A minibinder for a Bacteroidota carboxypeptidase-like regulatory domain-containing protein

The target is a carboxypeptidase-like regulatory domain-containing protein from Bacteroidota.

Target sequence: MKTTLFIIAATFLSISVYAEDNKTDKNVKTDATEFVDNVKSVNFSGIITDKKSHESLAGAAIFIDGTKYYSDLEGNFNISNIKPGKHTVKVELISYQPIEIEIEVQANQKISIDLVQS

Starting binder sequence: SKVEREARALAHAQTRKTHRELKEFFRREAKKAGLSKGEEAKAWVPFVEVMEIMLEVLLAILIPIFRQQLQQQFGHHQ

A model of the two together, with the target as the first chain:
């Protein structure tokens, strides 16, 4: 078990080098922040944490409105242009129990979503 | 089935530990390479996805083997 997990970690490092080589950054439409409030859209932001240790959790997948987002290395997420109101949010991370909750998305709200260890 | 649950719990605990260690290692390497936070997140996501796939495969292979080994060598609570 421990030896097998070590081999997996080494393989992930090799993939990291490959992924870094595949750098095609062309995000030209990322500077359209001035229209955020034009259609009553809001930002849905918060942090993903371990319920037991309170550690922030990087790379958690956040599903909302059919779109997948990820927490950053500090466990934060910020999803723009979300319509206010009820949304079903699902959060998943390796070795944590998936959670699916309904959240009333409101302007200027930051939430904390705790994941329970598997 | 009790042995299986304990093996899964240990595998998940080790996976969480490995995830934390790889995150800290990756954060240091991304800082050395001068990656922005957006670039860090993009580069990290494929590793999380691969870890999920690999964990599922390893558990499917290792749990039957681990159960067989425990029943042969430690076949009851000690």
């Amino acid at each position: 078990m421990k030896t097998t997990l070590f081999i997996i970690a080494a393989t992930f490092l090799s993939i990291s080098v490959y992924a870094e080589d595949n750098k095609t950054d062309k995000n030209v439409k990322t500077d359209a922040t001035e229209f955020v409030d034009n259609v009553k859209s809001v930002n849905f932001s918060g942090i993903i944490t371990d319920k037991k240790s309170h550690e922030s959790l990087a790379g958690a997948a956040i599903f909302i409105d059919g779109t997948k987002y990820y927490s950053d290395l500090e466990g934060n997420f910020n999803i723009s242009n979300i319509k206010p109101g009820k949304h079903t949010v699902k959060v998943e991370l390796i070795s944590y129990q998936p959670i699916e909750i309904e959240i009333e998305v409101q302007a200027n709200q930051k939430i904390s979503i705790d994941l329970v260890q598997s | 089935s009790k042995v299986e649950r304990e093996a899964r719990a240990l595998a998940h605990a080790q996976t969480r530990k490995t995830h934390r260690e790889l995150k800290e290692f990756f954060r240091r390497e991304a800082k050395k390479a001068g990656l922005s936070k957006g670039e860090e997140a993009k580069a990290w996501v494929p590793f999380v996805e691969v870890m999920e796939i690999m964990l599922e495969v390893l558990l499917a292979i290792l749990i039957p083997i681990f159960r067989q080994q425990l029943q042969q060598q430690f076949g009851h609570h000690q």

None of these binders has been made or assayed; all structures and binding effects are computed predictions.

If Arg20 to Ala and Phe47 to Leu are engineered into the starting binder, the target is predicted to find it an essentially unchanged partner. In the binder's first helix, Ala20 gives up a salt bridge to target Glu55. In the second, Leu47 still rests on target Ser16 but no longer reaches Phe12. Both lost contacts appear dispensable here, but nothing is gained, and the starting design stays.

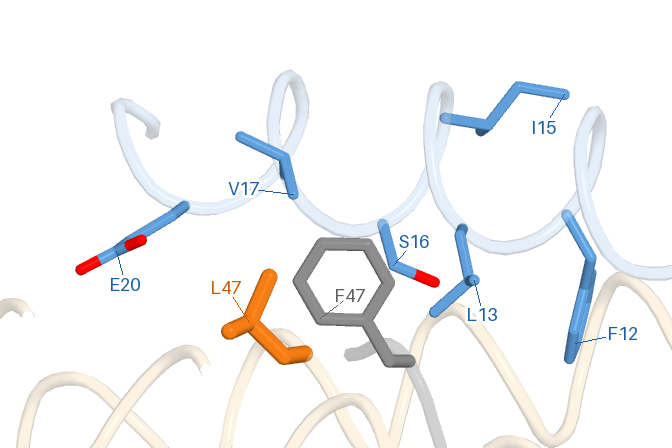
Phe47 to Leu near target Phe12 and Ser16, with the old side chain gray, the new one orange and target residues blue. These views use one predicted model apiece and draw its polar contacts as dashes; the discussion ignores those that don't recur across predictions.

Lys23 to Val, Pro46 to Gly and Gln71 to Arg, when compared with the starting design, produce tighter predicted binding. Val23 keeps the contact with target Ala58 and adds Leu73, suitable neighbors for a small nonpolar group. Gly46 makes a backbone hydrogen bond to target Ser16 where proline had no lasting contact, while binder position 71 stays free. The binder shifts: its Trp44 gains target Gly59, Asp72 and a hydrogen bond to the Ser71 backbone, and its Glu52 and Leu55 leave target Ile94. The credit cannot be divided, and all three substitutions are carried forward.

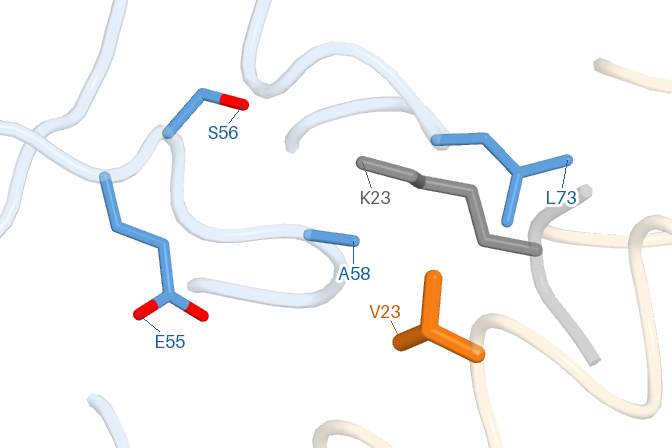
Lys23 to Val beside target Ala58 and Leu73.

Provided Arg27 to Leu and Glu52 to Ile are present, the binder's hold is expected to loosen greatly relative to the best design so far. In that design, Arg27 hydrogen-bonds to the backbone of target Leu73, and binder Glu52 forms a salt bridge with target Lys68 and a hydrogen bond with Tyr70. Hydrocarbon side chains can supply none of these, which may be why the mutant cannot be placed reliably.

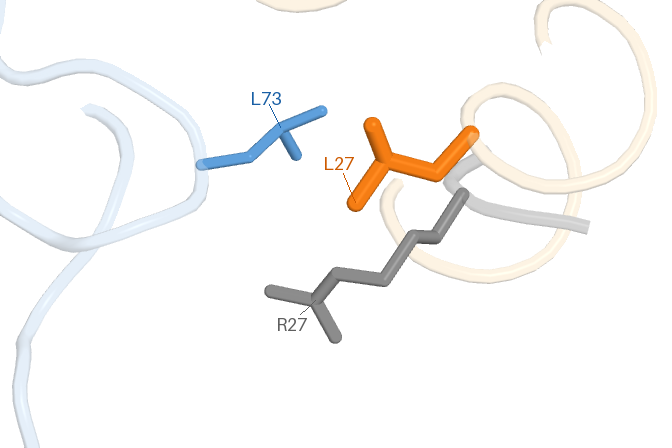
Arg27 to Leu near target Leu73, with the mutant laid onto the earlier pose.

Next to the best design so far, the mutant with Arg16 to Glu and Leu22 to Pro is predicted to bind far worse. Arg16 hydrogen-bonds to target Gln117 and the backbones of Ser95 and Ser118, whereas binder Leu22 only grazes target Ala9. No dependable complex emerges. Glutamate cannot donate those bonds and proline may disrupt the first helix, so either could be responsible.

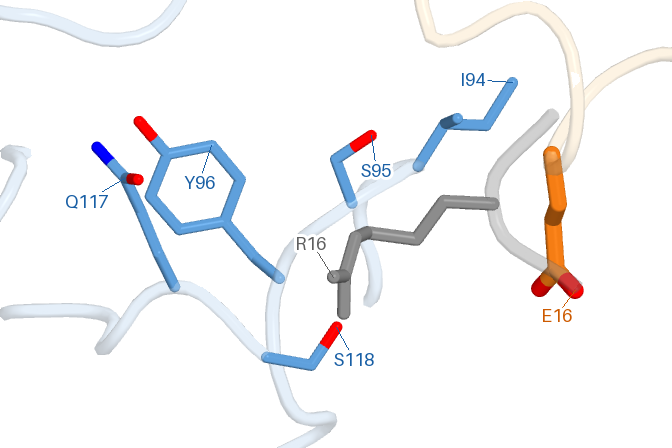
Arg16 to Glu among target Ser95, Tyr96, Gln117 and Ser118.

Due to Arg16 to Pro, Glu49 to Tyr and Glu52 to Asn, the modelled interaction is severely undermined. The substitutions remove the arginine's hydrogen-bond donors, put proline within a helix, and alter both glutamates beside target Tyr70, including the partner of target Lys68. The mutant's position is too uncertain to show which matters most.

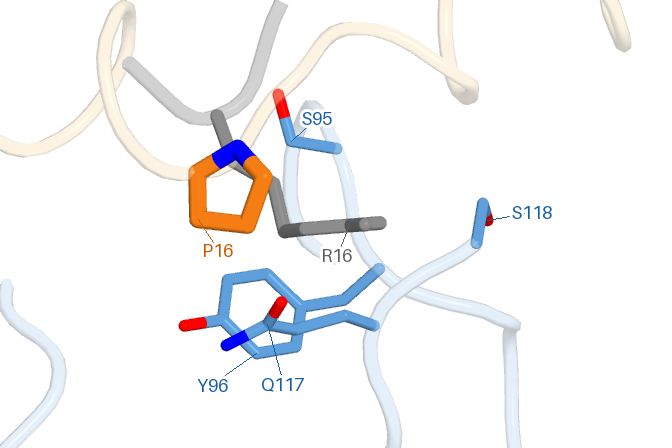
Arg16 to Pro near target Ser95, Tyr96 and Gln117.

Predicted binding after His12 to Leu and Glu52 to Met is reduced. Leu12 still lies against target Ser95 and Ser118 but lacks histidine's hydrogen bond to Ser95. Met52 merely brushes target Tyr70, without the glutamate's hydrogen bond or salt bridge. As the binder moves, its Arg20 and Val23 lose their packing against target Glu55 and Ala58, respectively. Lost polar pairing is a plausible cause.

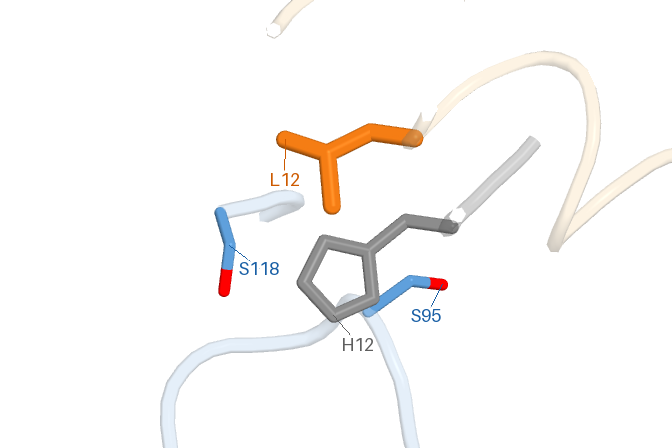
His12 to Leu beside target Ser95 and Ser118.

If Phe25 to Asp and Met54 to Leu are built in, the target is expected to find the binder a looser partner. Phe25 covers target Phe6 and Ala9, whereas Asp25 hardly reaches Phe6, and binder Leu54 drops methionine's contact with target Phe12. The shifted binder gains contacts with target Ser95 and Phe6 elsewhere, but these apparently do not repay the lost nonpolar packing.

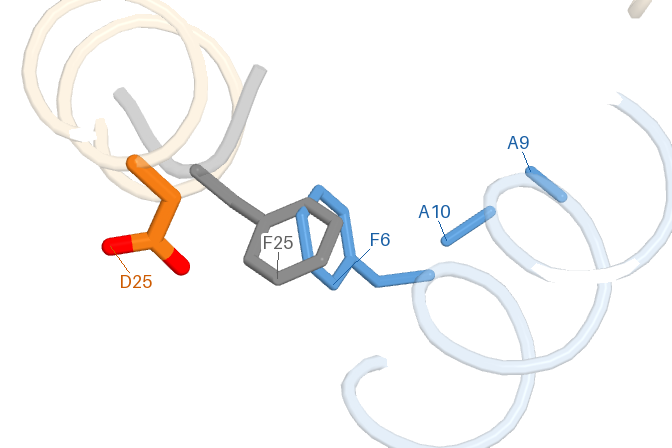
Phe25 to Asp facing target Phe6, Ala9 and Ala10.

His12 to Gln and Glu56 to Gln, when compared with the best design so far, produce tighter computed binding. Gln12 leaves target Ser95 and hydrogen-bonds to Gln117 through its own backbone, as well as to the backbone of Ser118. In the new orientation, binder Arg16 trades target Ser95 and Tyr96 for a salt bridge with Glu55. Binder His19 settles on target Leu57 and Ala58, and binder Thr15 leaves target Ile94. Position 56 has no persistent contact before or after, though removing its charge could contribute. Both substitutions are kept.

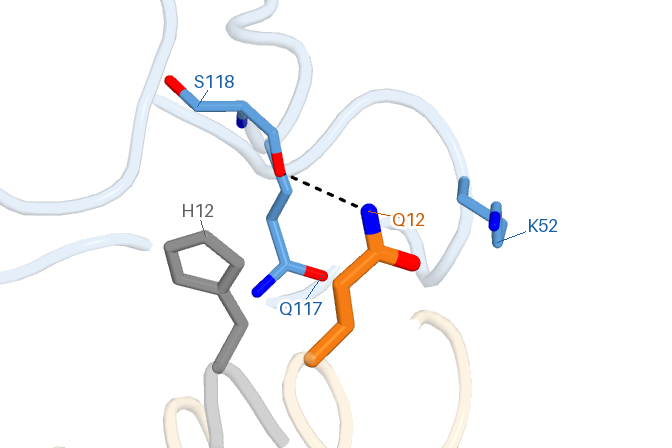
His12 to Gln near target Gln117 and Ser118, with the old binder laid onto the new pose.

With Val23 to Arg and Glu49 to Asp present, the binder's predicted hold loosens sharply, and no trustworthy arrangement is found. Val23 sits lightly against target Ala58 and Leu73, where a long, charged arginine may fit poorly. Binder Glu49 leans on target Tyr70, which the shorter aspartate may fail to reach.

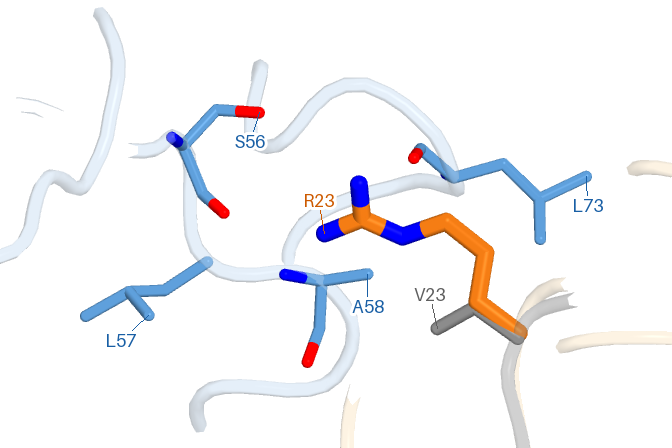
Val23 to Arg near target Ala58 and Leu73, with the mutant laid onto the earlier pose.

Beside the best design so far, the mutant with Arg8 to Glu and Thr15 to Tyr is modelled as binding far worse. Glu8 loses a faint contact with target Ser118. Tyr15 reaches target Ile94, where threonine only skimmed Ser95 and Gln117. The binder moves, its Gln12 and Arg16 engaging target Ser95 while Gln12 loses its bonds to target Gln117 and Ser118. The bulky ring may force this rearrangement, but the contacts do not explain so large a loss.

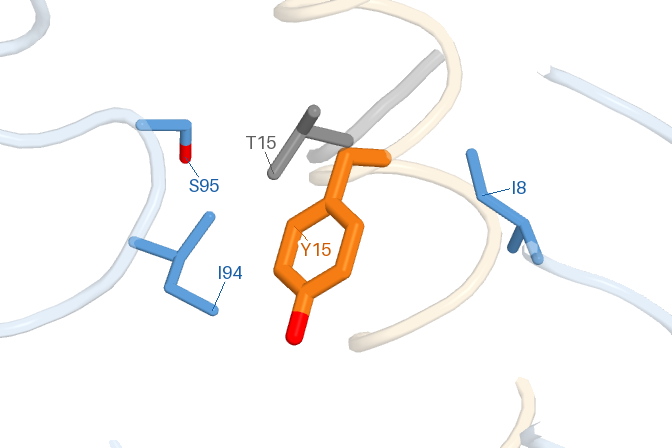
Thr15 to Tyr near target Ile94 and Ser95, with the old binder laid onto the new pose.

Owing to His19 to Arg and Val23 to Lys, the predicted interaction is greatly weakened, leaving the binder without a well-defined placement. His19 lies on target Leu57 and Ala58 and hydrogen-bonds to the Ala58 backbone. Two long cations a helical turn apart may suit this nonpolar patch poorly. Lys23 was compatible with the starting complex, so it is unlikely to be the whole cause.

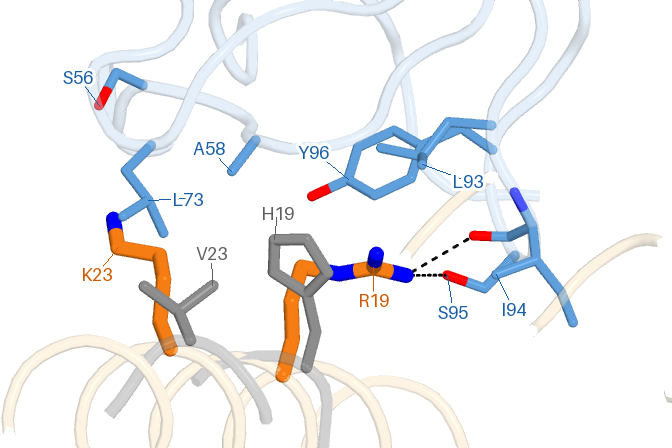
His19 to Arg and Val23 to Lys near target Ala58, Leu73 and Leu93.

Computed binding after Phe26 to Asp and Met51 to Leu is much reduced. These binder residues rest on target Leu73 and Phe12, respectively. The mutant has no reliable structure to inspect, but putting a carboxylate against leucine is chemically the harsher change and the likelier cause.

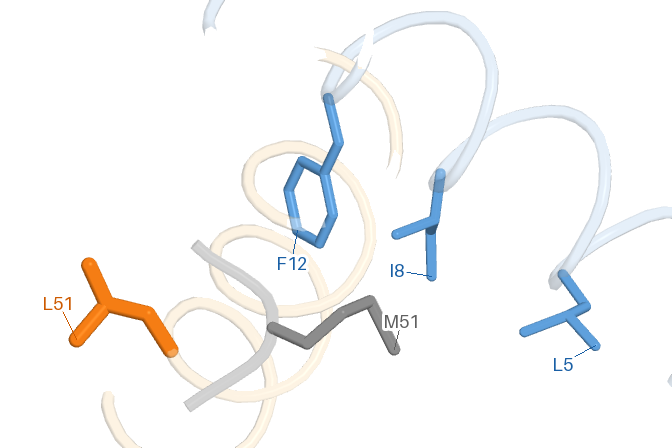
Met51 to Leu near target Leu5, Ile8 and Phe12, with the mutant laid onto the earlier pose.

If His19 to Gln and Glu52 to Ser are introduced, the target is predicted to find the binder a far looser partner. In a shifted complex, Gln19 leaves target Leu57 and Ala58 for glancing contact with Ile94, Ser95 and Tyr96. Ser52, short and neutral, reaches neither target Lys68 nor Tyr70. Each helix thus seems to lose an anchor.

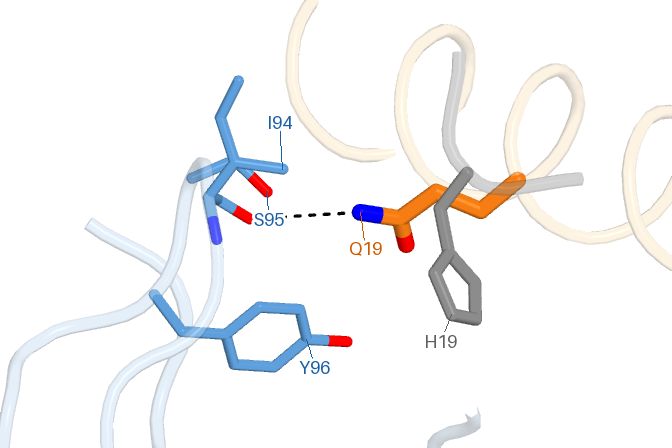
His19 to Gln near target Ile94, Ser95 and Tyr96, with the old binder laid onto the new pose.

Phe26 to Ile and Val48 to Met, set against the best design so far, produce much looser predicted binding. Ile26 keeps target Leu73 and adds Phe12, and Met48 retains valine's contacts with target Gly59 and Tyr70. However, the binder shifts, bringing its Glu40 close to target Glu74 and ending the packing of its Glu52 against target Tyr70. Altered side-chain shape may therefore cost binding indirectly, partly through charge repulsion.

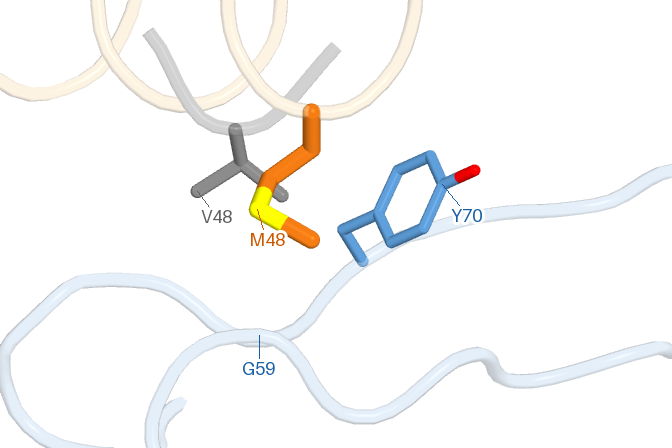
Val48 to Met beside target Gly59 and Tyr70.

Provided Glu29 to Tyr and Lys42 to Asn are present, the binder's hold is expected to loosen. Neither original residue engages the target consistently, nor does Tyr29, and Asn42 only brushes target Thr24. Binder Val50 and Met54 even gain contacts with target Ile15 and Thr11. The contacts do not account for the decline.

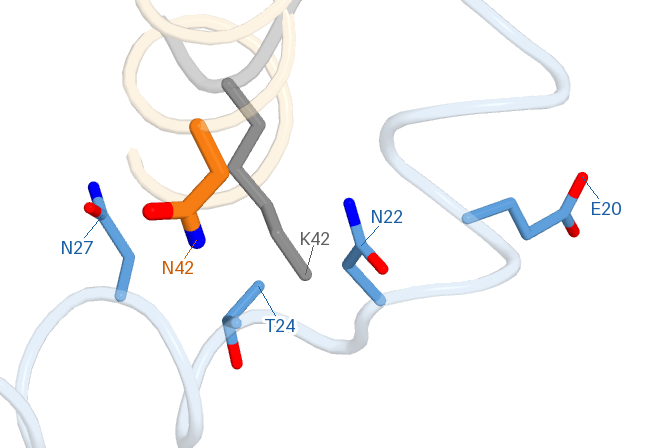
Lys42 to Asn near target Asn22, Thr24 and Asn27.

Next to the best design so far, the mutant with Arg20 to Ala and Glu40 to Asp is predicted to bind far worse, with no credible docked arrangement. Arg20 pairs with target Glu55, and binder Glu40 lies against target Leu73. Ala20 was tolerated earlier, which casts suspicion on the shortened Asp40, although the surrounding design has since changed.

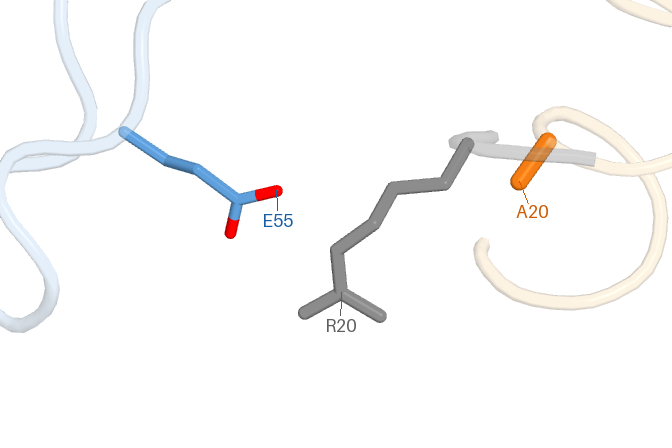
Arg20 to Ala opposite target Glu55, with the mutant laid onto the earlier pose.

Due to Arg16 to Phe and Arg27 to His, the computed interaction is badly undermined, and the binder's placement becomes uncertain. Phenylalanine cannot replace the salt bridge from Arg16 to target Glu55. Histidine may be too short to preserve the hydrogen bond from Arg27 to the backbone of target Leu73.

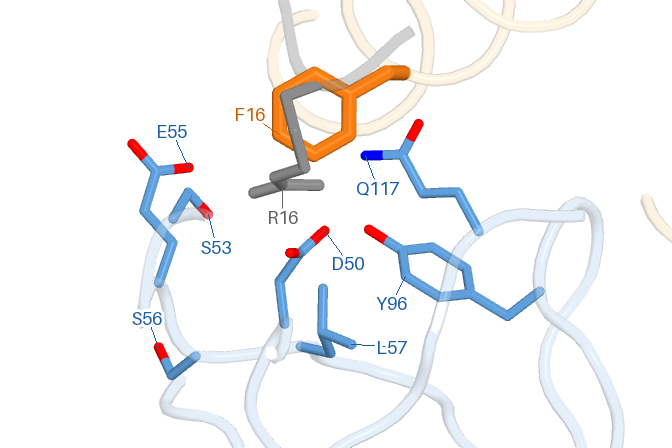
Arg16 to Phe near target Glu55, Tyr96 and Gln117.

Predicted binding after Gln12 to His and Phe74 to Tyr is greatly improved, and both substitutions are kept. His12 leaves target Gln117, hydrogen-bonds to Ser95 again and rests against Ser118. Binder Thr15 regains target Ile94, binder Arg16 returns from target Glu55 to the Ser95 backbone, and binder His19 stops packing against target Leu57 and Ala58. Neither ring at binder position 74 has a lasting contact. Since replacing His12 also accompanied a gain earlier, its return does not by itself explain this one.

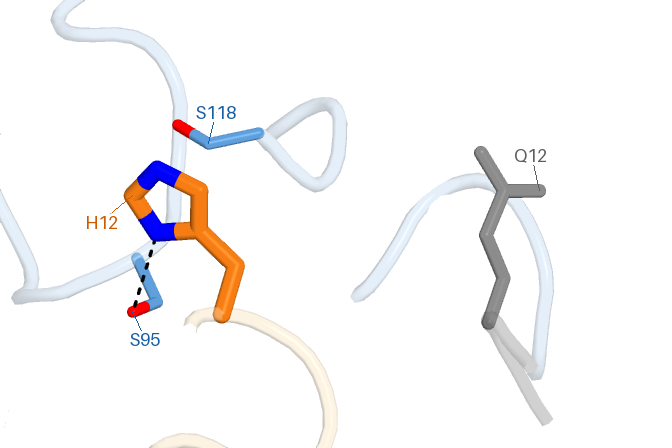
Gln12 to His near target Ser95 and Ser118, with the old binder laid onto the new pose.

If Thr18 to Val and His76 to Glu are engineered into this binder, the target is expected to find it much the same partner. Val18 loses a marginal contact with target Leu5, and binder position 76, in a loop, stays unengaged. Target Lys2 loses both a salt bridge with binder Glu21 and an unfavorable approach to binder Lys17, effects that may cancel. Neither substitution is adopted.

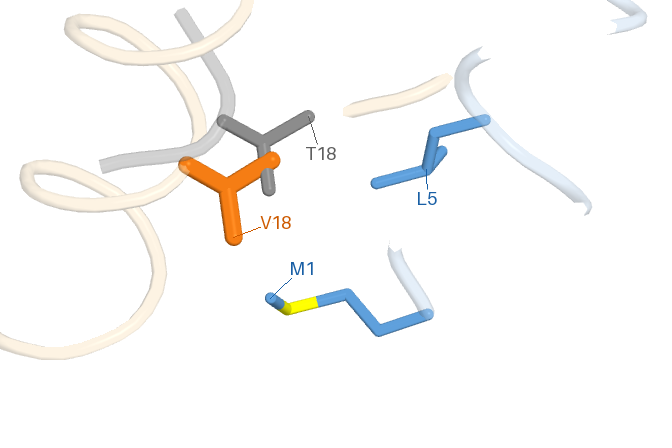
Thr18 to Val near target Met1 and Leu5.

The best design overall carries Lys23 to Val, Pro46 to Gly, Glu56 to Gln, Gln71 to Arg and Phe74 to Tyr, with His12 restored. It is predicted to bind far better than the start, through a confidently modelled interface.

Final binder sequence: SKVEREARALAHAQTRKTHRELVEFFRREAKKAGLSKGEEAKAWVGFVEVMEIMLQVLLAILIPIFRQQLRQQYGHHQ

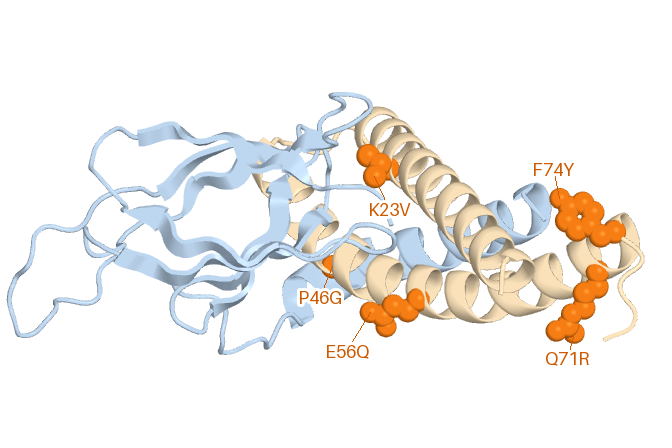
The final complex, with the target pale blue, the binder pale orange and side chains that differ from the start as orange spheres.

The predictions favor a first helix that offers hydrogen bonds to the target's loops: Arg16 to the backbones of target Ser95 and Ser118, His19 to that of target Ala58, and Arg27 to that of target Leu73, with a salt bridge to Glu74. Binder position 12 suits a polar side chain, histidine in the best design. Nonpolar support comes from a compact Val23 on target Ala58, and from Phe25 and Phe26 over target Ala9, Ala10, Leu13 and Leu73.

On the second helix, they favor Trp44 spanning target Ala58, Gly59 and Leu73, Val48 and Glu49 against target Tyr70, and Met54 on target Phe12. Glu52 supplies the carboxylate for target Lys68 and Tyr70, and every mutant replacing it fares worse. The predictions disfavor proline within the first helix, aspartate in place of the interface phenylalanines, long cations near target Ala58, extra bulk at binder positions 15 and 48, and acid close to target Glu74. These preferences are inferred from substitutions made in groups, and any contribution from binder Gln56, Arg71 and Tyr74 is unexplained by direct contact.